The target is an adenylyltransferase/cytidyltransferase family protein from a Gracilibacteria bacterium, possibly just one domain of it: MSSAEQTPTDAKNRSKNSPKKHFSHVMCFGTFDIFHPGHEYYLTEASRFADHMTIVIARDHRVFSGKGRDPVHTELLRRDIVERSFPDASVILGNESDIFAPIRDLHPDLLVFGYDQKVPESKIREIFPHIEIVRVGGYEVDKYKSSILRNEIKIQN

The starting design is a 64-residue minibinder: MPLTESEIDRVERSDNEPARFYLRLIQEFAEEARHSGGEKRRELRQHVRGLREFLRRLMRANGI

The predicted pose of the binder on its target:
Amino acid sequence: MSSAEQTPTDAKNRSKNSPKKHFSHVMCFGTFDIFHPGHEYYLTEASRFADHMTIVIARDHRVFSGKGRDPVHTELLRRDIVERSFPDASVILGNESDIFAPIRDLHPDLLVFGYDQKVPESKIREIFPHIEIVRVGGYEVDKYKSSILRNEIKIQN
Amino acid sequence: MPLTESEIDRVERSDNEPARFYLRLIQEFAEEARHSGGEKRRELRQHVRGLREFLRRLMRANGI
């Protein structure tokens, strides 16, 4: 039960430095309400891991349930904006009742999340032990989050 | 209401990347609507109307 050949850091680093298109199918998740360069960075980095990318758009009611407010753009608009920005990806609406349905139905071999995205990672690993999970860094996230909040406050006023 | 030439010019001259992004989306969805029919055309026109309203709010919020 000894693994003295590699340090955990070295093994982890090699695993995380996978080459472009290392996987067959990456799946990404998000609300993507007011689409901005941080979203673009996340999806661009995710797309480099796989031959095909599916992007799952959070449904309106799930956004309301999770954040206590409606999104600025409807789920259909959010889907169409992302699809236009990433025309080679498959952009779909999430399942109304089962957040795991896209993973179960489409069988990605990689899930990519944003660096601070709240996800039930332990539950995902329990249900889908063979799917790899990677997190990518943010790009000017605080700047764009502040801009979104400022606009929402002014719209409400 | 369609964006005015002045609104378009102000956005294009600004350094505000979100505003320029939304202007591009409006133009692209409007063009796609012109080449679509039925429910898709109606949906795209609804997108364009909503995006124009949002862009105007964004312009006001950012002094454009």
């Amino acid at each position: 039960m000894s693994s003295a050949e590699q340090t955990p850091t070295d093994a982890k680093n090699r695993s995380k430095n996978s080459p472009k298109k290392h996987f067959s199918h990456v799946m990404c998740f998000g609300t993507f309400d007011i689409f901005h360069p941080g979203h673009e960075y996340y999806l661009t980095e995710a797309s480099r891991f796989a031959d095909h990318m599916t992007i799952v758009i959070a449904r309106d009611h799930r956004v309301f349930s999770g954040k206590g407010r409606d999104p600025v753009h409807t789920e259909l608009l959010r889907r169409d904006i992302v699809e236009r920005s990433f025309p080679d990806a498959s952009v779909i609406l999430g399942n109304e009742s089962d957040i795991f349905a896209p993973i179960r139905d489409l069988h990605p071999d990689l899930l990519v999340f944003g660096y601070d995205q709240k996800v039930p990672e332990s539950k995902i690993r329990e249900i889908f032990p063979h799917i790899e999970i990677v997190r990518v860094g943010g790009y000017e996230v605080d700047k764009y989050k502040s801009s979104i909040l400022r606009n929402e406050i002014k719209i409400q006023n | 209401m369609p964006l005015t030439e002045s609104e378009i010019d102000r956005v294009e001259r600004s350094d505000n990347e979100p505003a320029r992004f939304y202007l591009r989306l409006i133009q692209e969805f409007a063009e796609e609507a012109r080449h679509s029919g039925g429910e898709k055309r109606r949906e795209l026109r609804q997108h364009v109307r909503g995006l124009r309203e949002f862009l105007r709010r964004l312009m006001r919020a950012n002094g454009i």

The site on the target combines a helical stretch from Leu76 to Ser85, loops around Ile34 and His73, and a patch near Ile153. The binder faces it with its second and third helices. Every structure and binding effect described here is a computational prediction, not a measurement. Each design is made from, and compared with, the best so far, which we call the parent sequence.

## Design 1: position 29

Phenylalanine 29 to leucine versus the parent sequence: a large predicted advantage to the parent. The binder's Phe29 lies against the target's Asp80, Ile81 and Arg84, and with leucine no reliable binding pose emerges. The smaller side chain probably cannot cover that surface as a flat ring does.

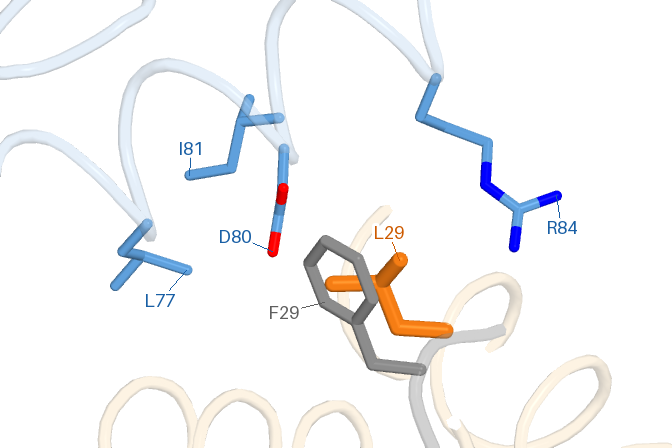
Phenylalanine 29 to leucine beside target Asp80, Ile81 and Arg84, with the old side chain gray, the new one orange and target residues blue. Only one of the repeated predictions is pictured each time, with dashes for its possible hydrogen bonds; only those that persist from model to model count as bonds in the text.

## Design 2: positions 17 and 43

Mutating glutamates 17 and 43 to arginine boosts predicted affinity. Glu17 has no steady partner, whereas Arg17 touches the target's Pro37, forms a salt bridge with Glu40 and hydrogen bonds to Tyr139. Glu43 pairs with the target's Arg79 but sits near the like-charged Asp80, and Arg43 reverses that arrangement. Either mutation could drive the gain, and both enter the parent sequence.

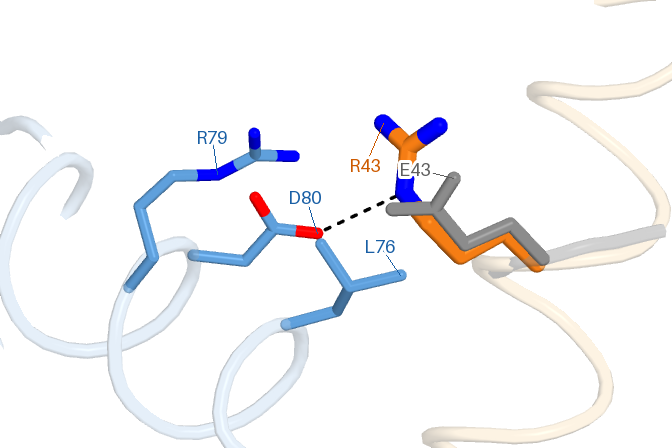
Glutamate 43 to arginine, near target Leu76, Arg79 and Asp80.

## Design 3: positions 22 and 43

With tyrosine 22 to arginine and arginine 43 to lysine, the binder is predicted to hold the target far less firmly. No convincing pose remains. In the parent, Tyr22 rests on the target's Ile34 and His73 and hydrogen bonds to His73 and the Phe35 backbone. Lysine preserves the charge at 43, so the lost tyrosine is the likelier cause, though this is untested.

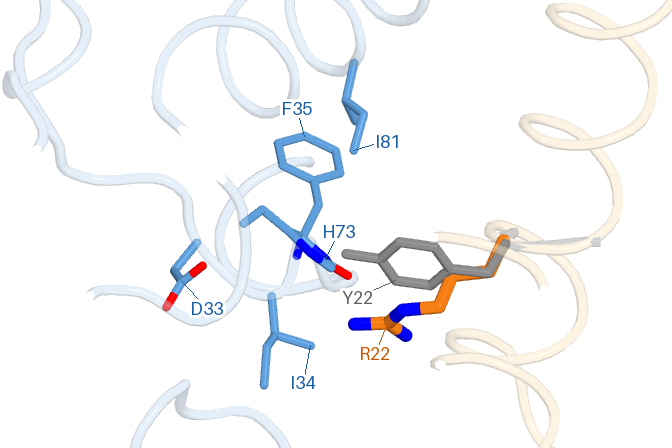
Tyrosine 22 to arginine, overlaid on the parent's pose near target Ile34, Phe35 and His73.

## Design 4: positions 47 and 57

Histidine 47 to arginine plus arginine 57 to valine yields a binder expected to grip less firmly than the parent. Arg47 trades a hydrogen bond to the target's Asp80 for a salt bridge, and Val57 touches Ile153 instead of Ile155. Meanwhile, the binder's Phe29 loses contact with target Asp80 and Ile81. The new salt bridge may not make up for disturbed packing nearby.

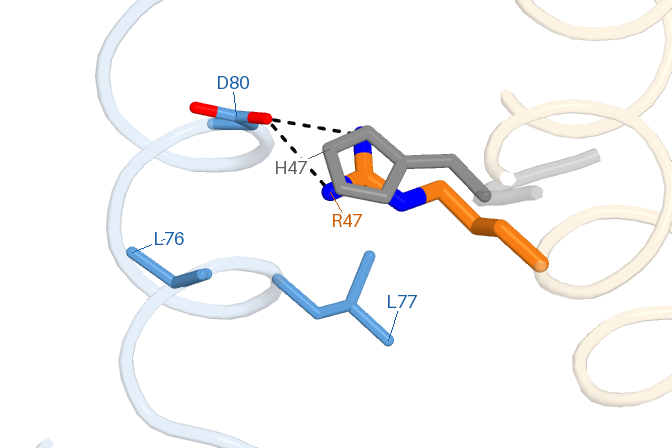
Histidine 47 to arginine, near target Leu76, Leu77 and Asp80.

## Design 5: position 6

Modeling suggests that, after mutating serine 6 to aspartate, the binder retains about the same affinity. This position is on the first helix, and neither side chain steadily touches the target. The parent keeps its serine.

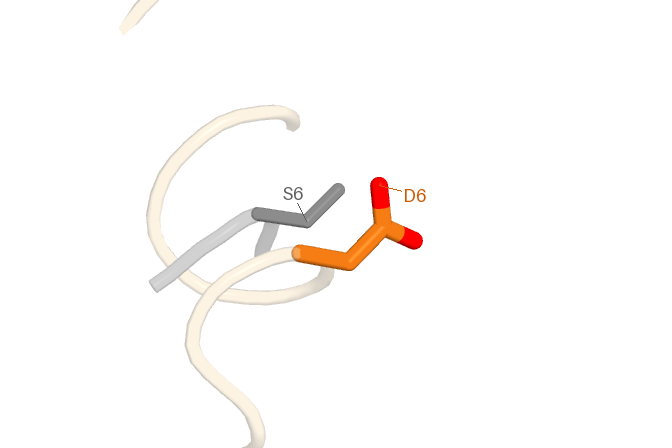
Serine 6 to aspartate, with no target residue close enough to draw.

## Design 6: positions 32 and 57

Glutamate 32 to leucine with arginine 57 to aspartate, versus the parent: the prediction strongly favors the parent. The variant has no dependable pose. Leucine cannot replace Glu32's salt bridge to the target's Arg84, and aspartate is much shorter than the Arg57 that reaches target Ile155. Either could contribute.

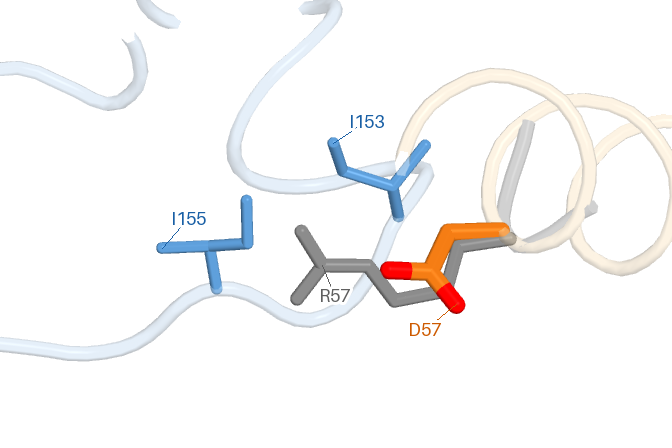
Arginine 57 to aspartate, overlaid on the parent's pose near target Ile153 and Ile155.

## Design 7: position 54

The phenylalanine 54 to glutamine mutation severely compromises predicted affinity. Phe54, on the third helix, spans the target's Ile34, Val72, His73 and Ile153, while glutamine reaches only Val72. The binder's Leu58 and Ala61 also let go of Ile153. A flexible polar side chain seems a poor match for this mostly hydrophobic spot.

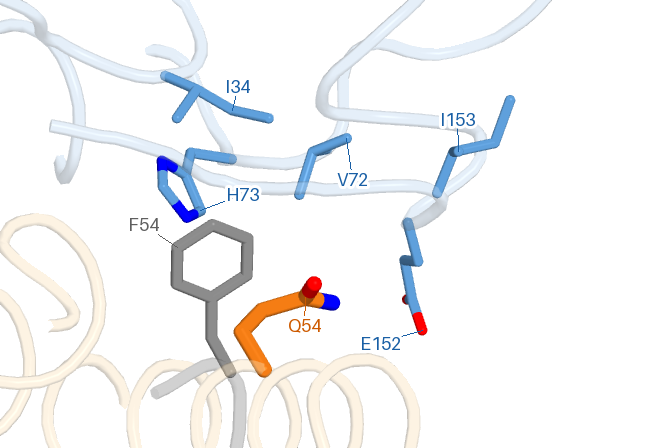
Phenylalanine 54 to glutamine, among target Ile34, Val72, His73 and Ile153.

## Design 8: position 51

With leucine 51 to glutamine, the binder's modeled hold is much weaker. Both side chains touch the target's Leu77, so the contacts alone do not explain the drop. One possibility is the cost of burying a polar amide against a greasy neighbor.

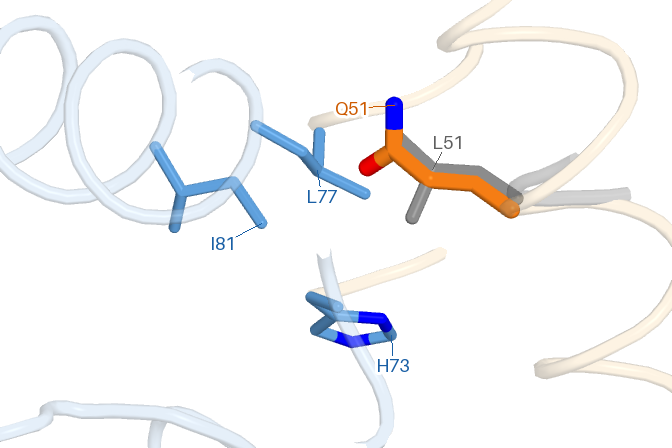
Leucine 51 to glutamine, near target His73, Leu77 and Ile81.

## Design 9: position 58

Leucine 58 to phenylalanine yields a binder predicted to grip more firmly than the parent. Leucine touches only the target's Ile153, and the ring reaches Leu149 as well, presumably covering more hydrophobic surface. Phe58 joins the parent sequence.

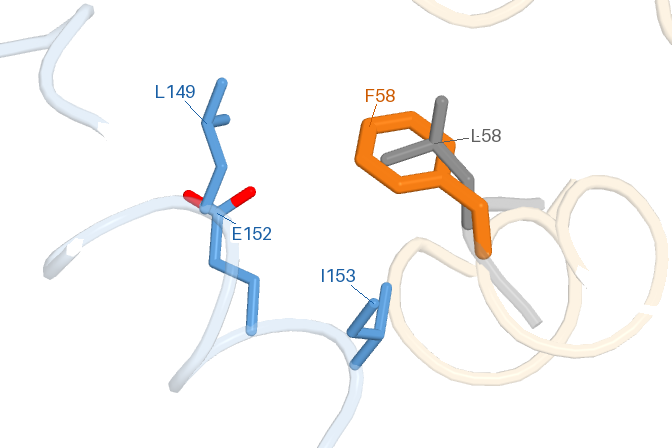
Leucine 58 to phenylalanine, near target Leu149, Glu152 and Ile153.

## Design 10: positions 25 and 54

Modeling suggests that mutating leucine 25 to valine and phenylalanine 54 to alanine costs a great deal of affinity. The binder no longer settles into a credible pose. Both mutations shrink hydrophobic side chains, one facing the target's Ile81 and the other lying between Ile34, Val72, His73 and Ile153. Their effects cannot be separated.

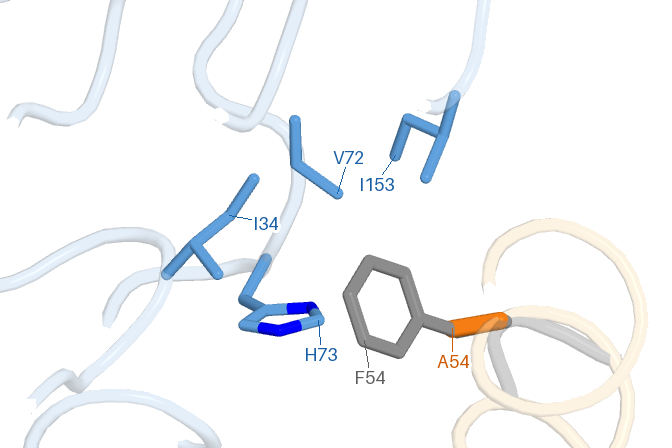
Phenylalanine 54 to alanine, overlaid on the parent's pose among target Ile34, Val72, His73 and Ile153.

## Design 11: position 54

Phenylalanine 54 to leucine versus the parent: predicted advantage to the parent. Leucine still meets the target's Ile34 and Ile153 but misses Val72 and His73, and the binder's Tyr22 loses its hydrogen bond to His73. The setback is milder than with glutamine, suggesting that both hydrophobic character and the ring's breadth matter.

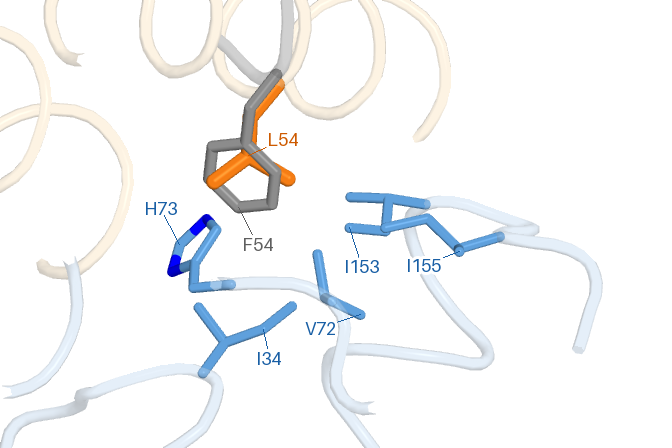
Phenylalanine 54 to leucine, among target Ile34, Val72, His73 and Ile153.

## Design 12: positions 17 and 22

Mutating arginine 17 to glutamate and tyrosine 22 to leucine sharply lowers computed affinity. No trustworthy pose is found. The pair removes the arginine that reaches the target's Pro37 and Tyr139, along with the tyrosine's hydrogen bonds to Phe35 and His73. The starting design docks with Glu17, which points toward Tyr22 as the larger loss without proving it.

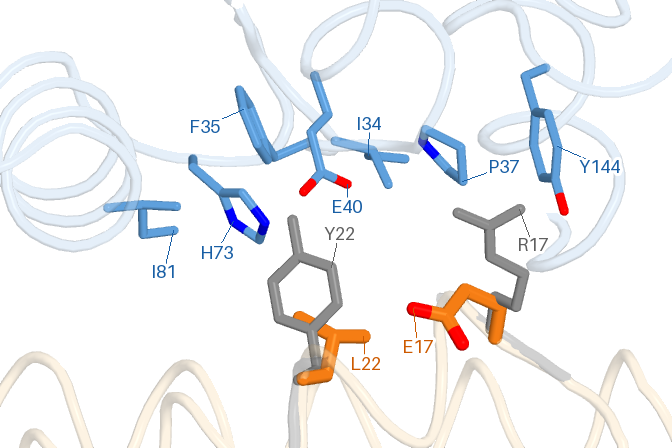
Tyrosine 22 to leucine and arginine 17 to glutamate, overlaid on the parent's pose near target Phe35, Pro37, Glu40 and His73.

## Design 13: position 18

With proline 18 to isoleucine, the binder is predicted to hold the target more firmly. Proline touches only the target's Tyr144, while isoleucine adds His36 and Leu149. That wider packing appears to outweigh a lost contact between binder Tyr22 and target Ile34. Ile18 is carried into the parent sequence.

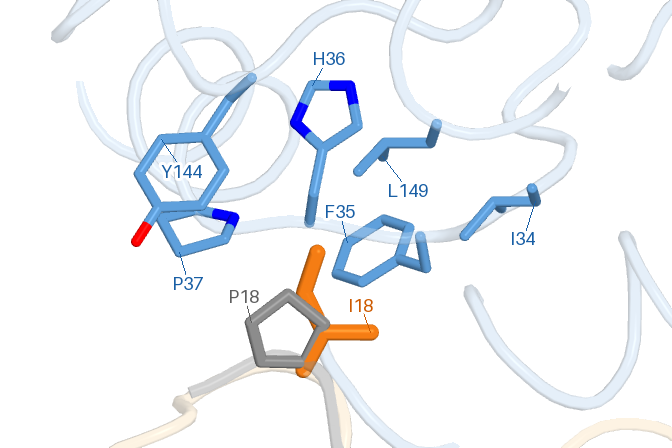
Proline 18 to isoleucine, near target His36, Tyr144 and Leu149.

## Design 14: positions 43 and 58

Arginine 43 to glutamate plus phenylalanine 58 to alanine yields a binder with a weaker modeled grip than the parent's. Glu43 again pairs with the target's Arg79 while sitting close to Asp80. Ala58 touches Ile155 instead of Ile153, and the binder's Ile18 loses target Leu149. Thinner hydrophobic packing is a plausible cause, but the charge reversal may share the blame.

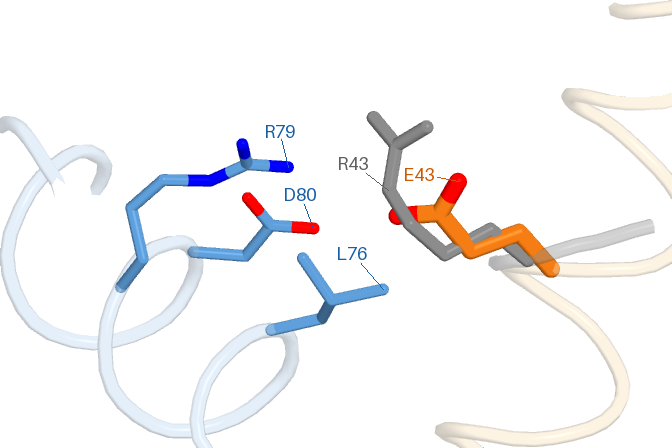
Arginine 43 to glutamate, near target Leu76, Arg79 and Asp80.

## Design 15: position 29

Modeling suggests that, with phenylalanine 29 to threonine, the binder loses much of its affinity. Threonine touches and hydrogen bonds to the target's Arg84 but gives up Asp80 and Ile81, and the binder's Glu28 loses its salt bridge to Arg84. As with leucine, a smaller side chain seems unable to stand in for the ring.

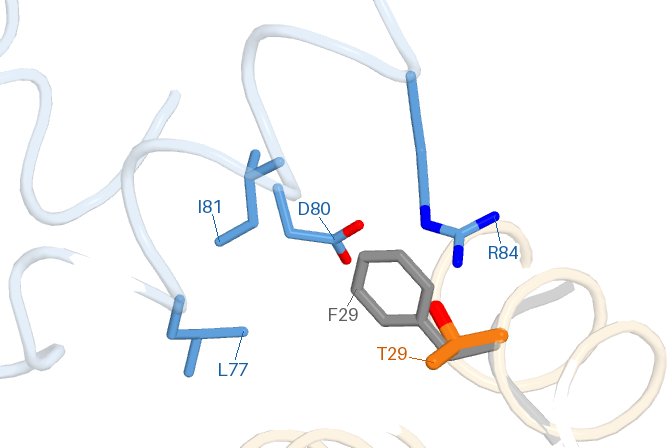
Phenylalanine 29 to threonine, near target Asp80, Ile81 and Arg84.

## Design 16: position 57

Arginine 57 to glutamate versus the parent: a predicted near tie. Arg57 leans on the target's Ile155, whereas glutamate only grazes Ile153. Positive charge looks dispensable here, hinting that design 6 suffers from losing Glu32 or from aspartate's shorter reach. The parent keeps its arginine.

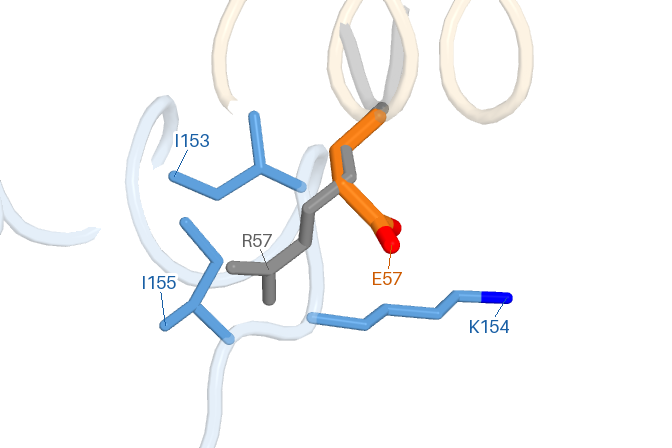
Arginine 57 to glutamate, near target Ile153, Lys154 and Ile155.

## What this target wants

Design 13 is the best overall, with a confidently modeled interface and far better predicted binding than the starting design. It carries glutamate 17 to arginine, proline 18 to isoleucine, glutamate 43 to arginine and leucine 58 to phenylalanine.

Its sequence is: MPLTESEIDRVERSDNRIARFYLRLIQEFAEEARHSGGEKRRRLRQHVRGLREFLRRFMRANGI

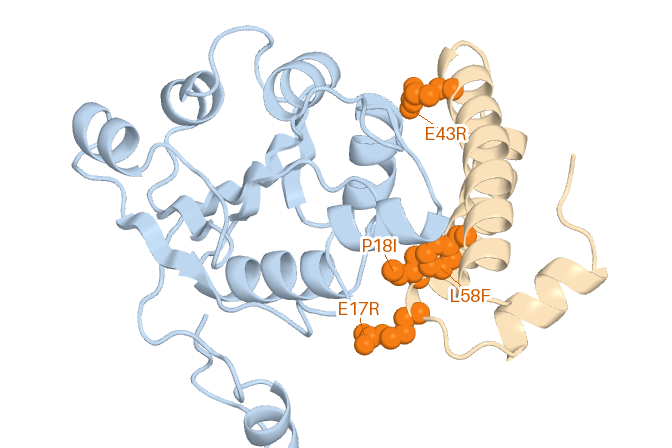
The final complex, with the target pale blue, the binder pale orange and side chains that differ from the start as orange spheres.

The predictions favor a binder with broad hydrophobic coverage: phenylalanine at 29 against the target's Asp80, Ile81 and Arg84, phenylalanine at 54 between Ile34, Val72, His73 and Ile153, and leucine at 51 on Leu77. Larger hydrophobic side chains help at binder positions 18 and 58, facing the target's Tyr144, Leu149 and Ile153. The binder's Phe21 and Leu25 also cover target Ile81, though neither is tested alone.

The favored polar contacts rest on less direct evidence, since none is mutated in isolation. Binder Tyr22 hydrogen bonds to target Phe35 and His73, Arg17 reaches Tyr139, Arg43 and His47 engage Asp80, and Glu28 and Glu32 pair with Arg84. Binder positions 6 and 57 each tolerate an acidic substitution. Above all, the models advise against shrinking the rings at 29 and 54 or putting a polar side chain at 29, 51 or 54, even where it offers a new hydrogen bond.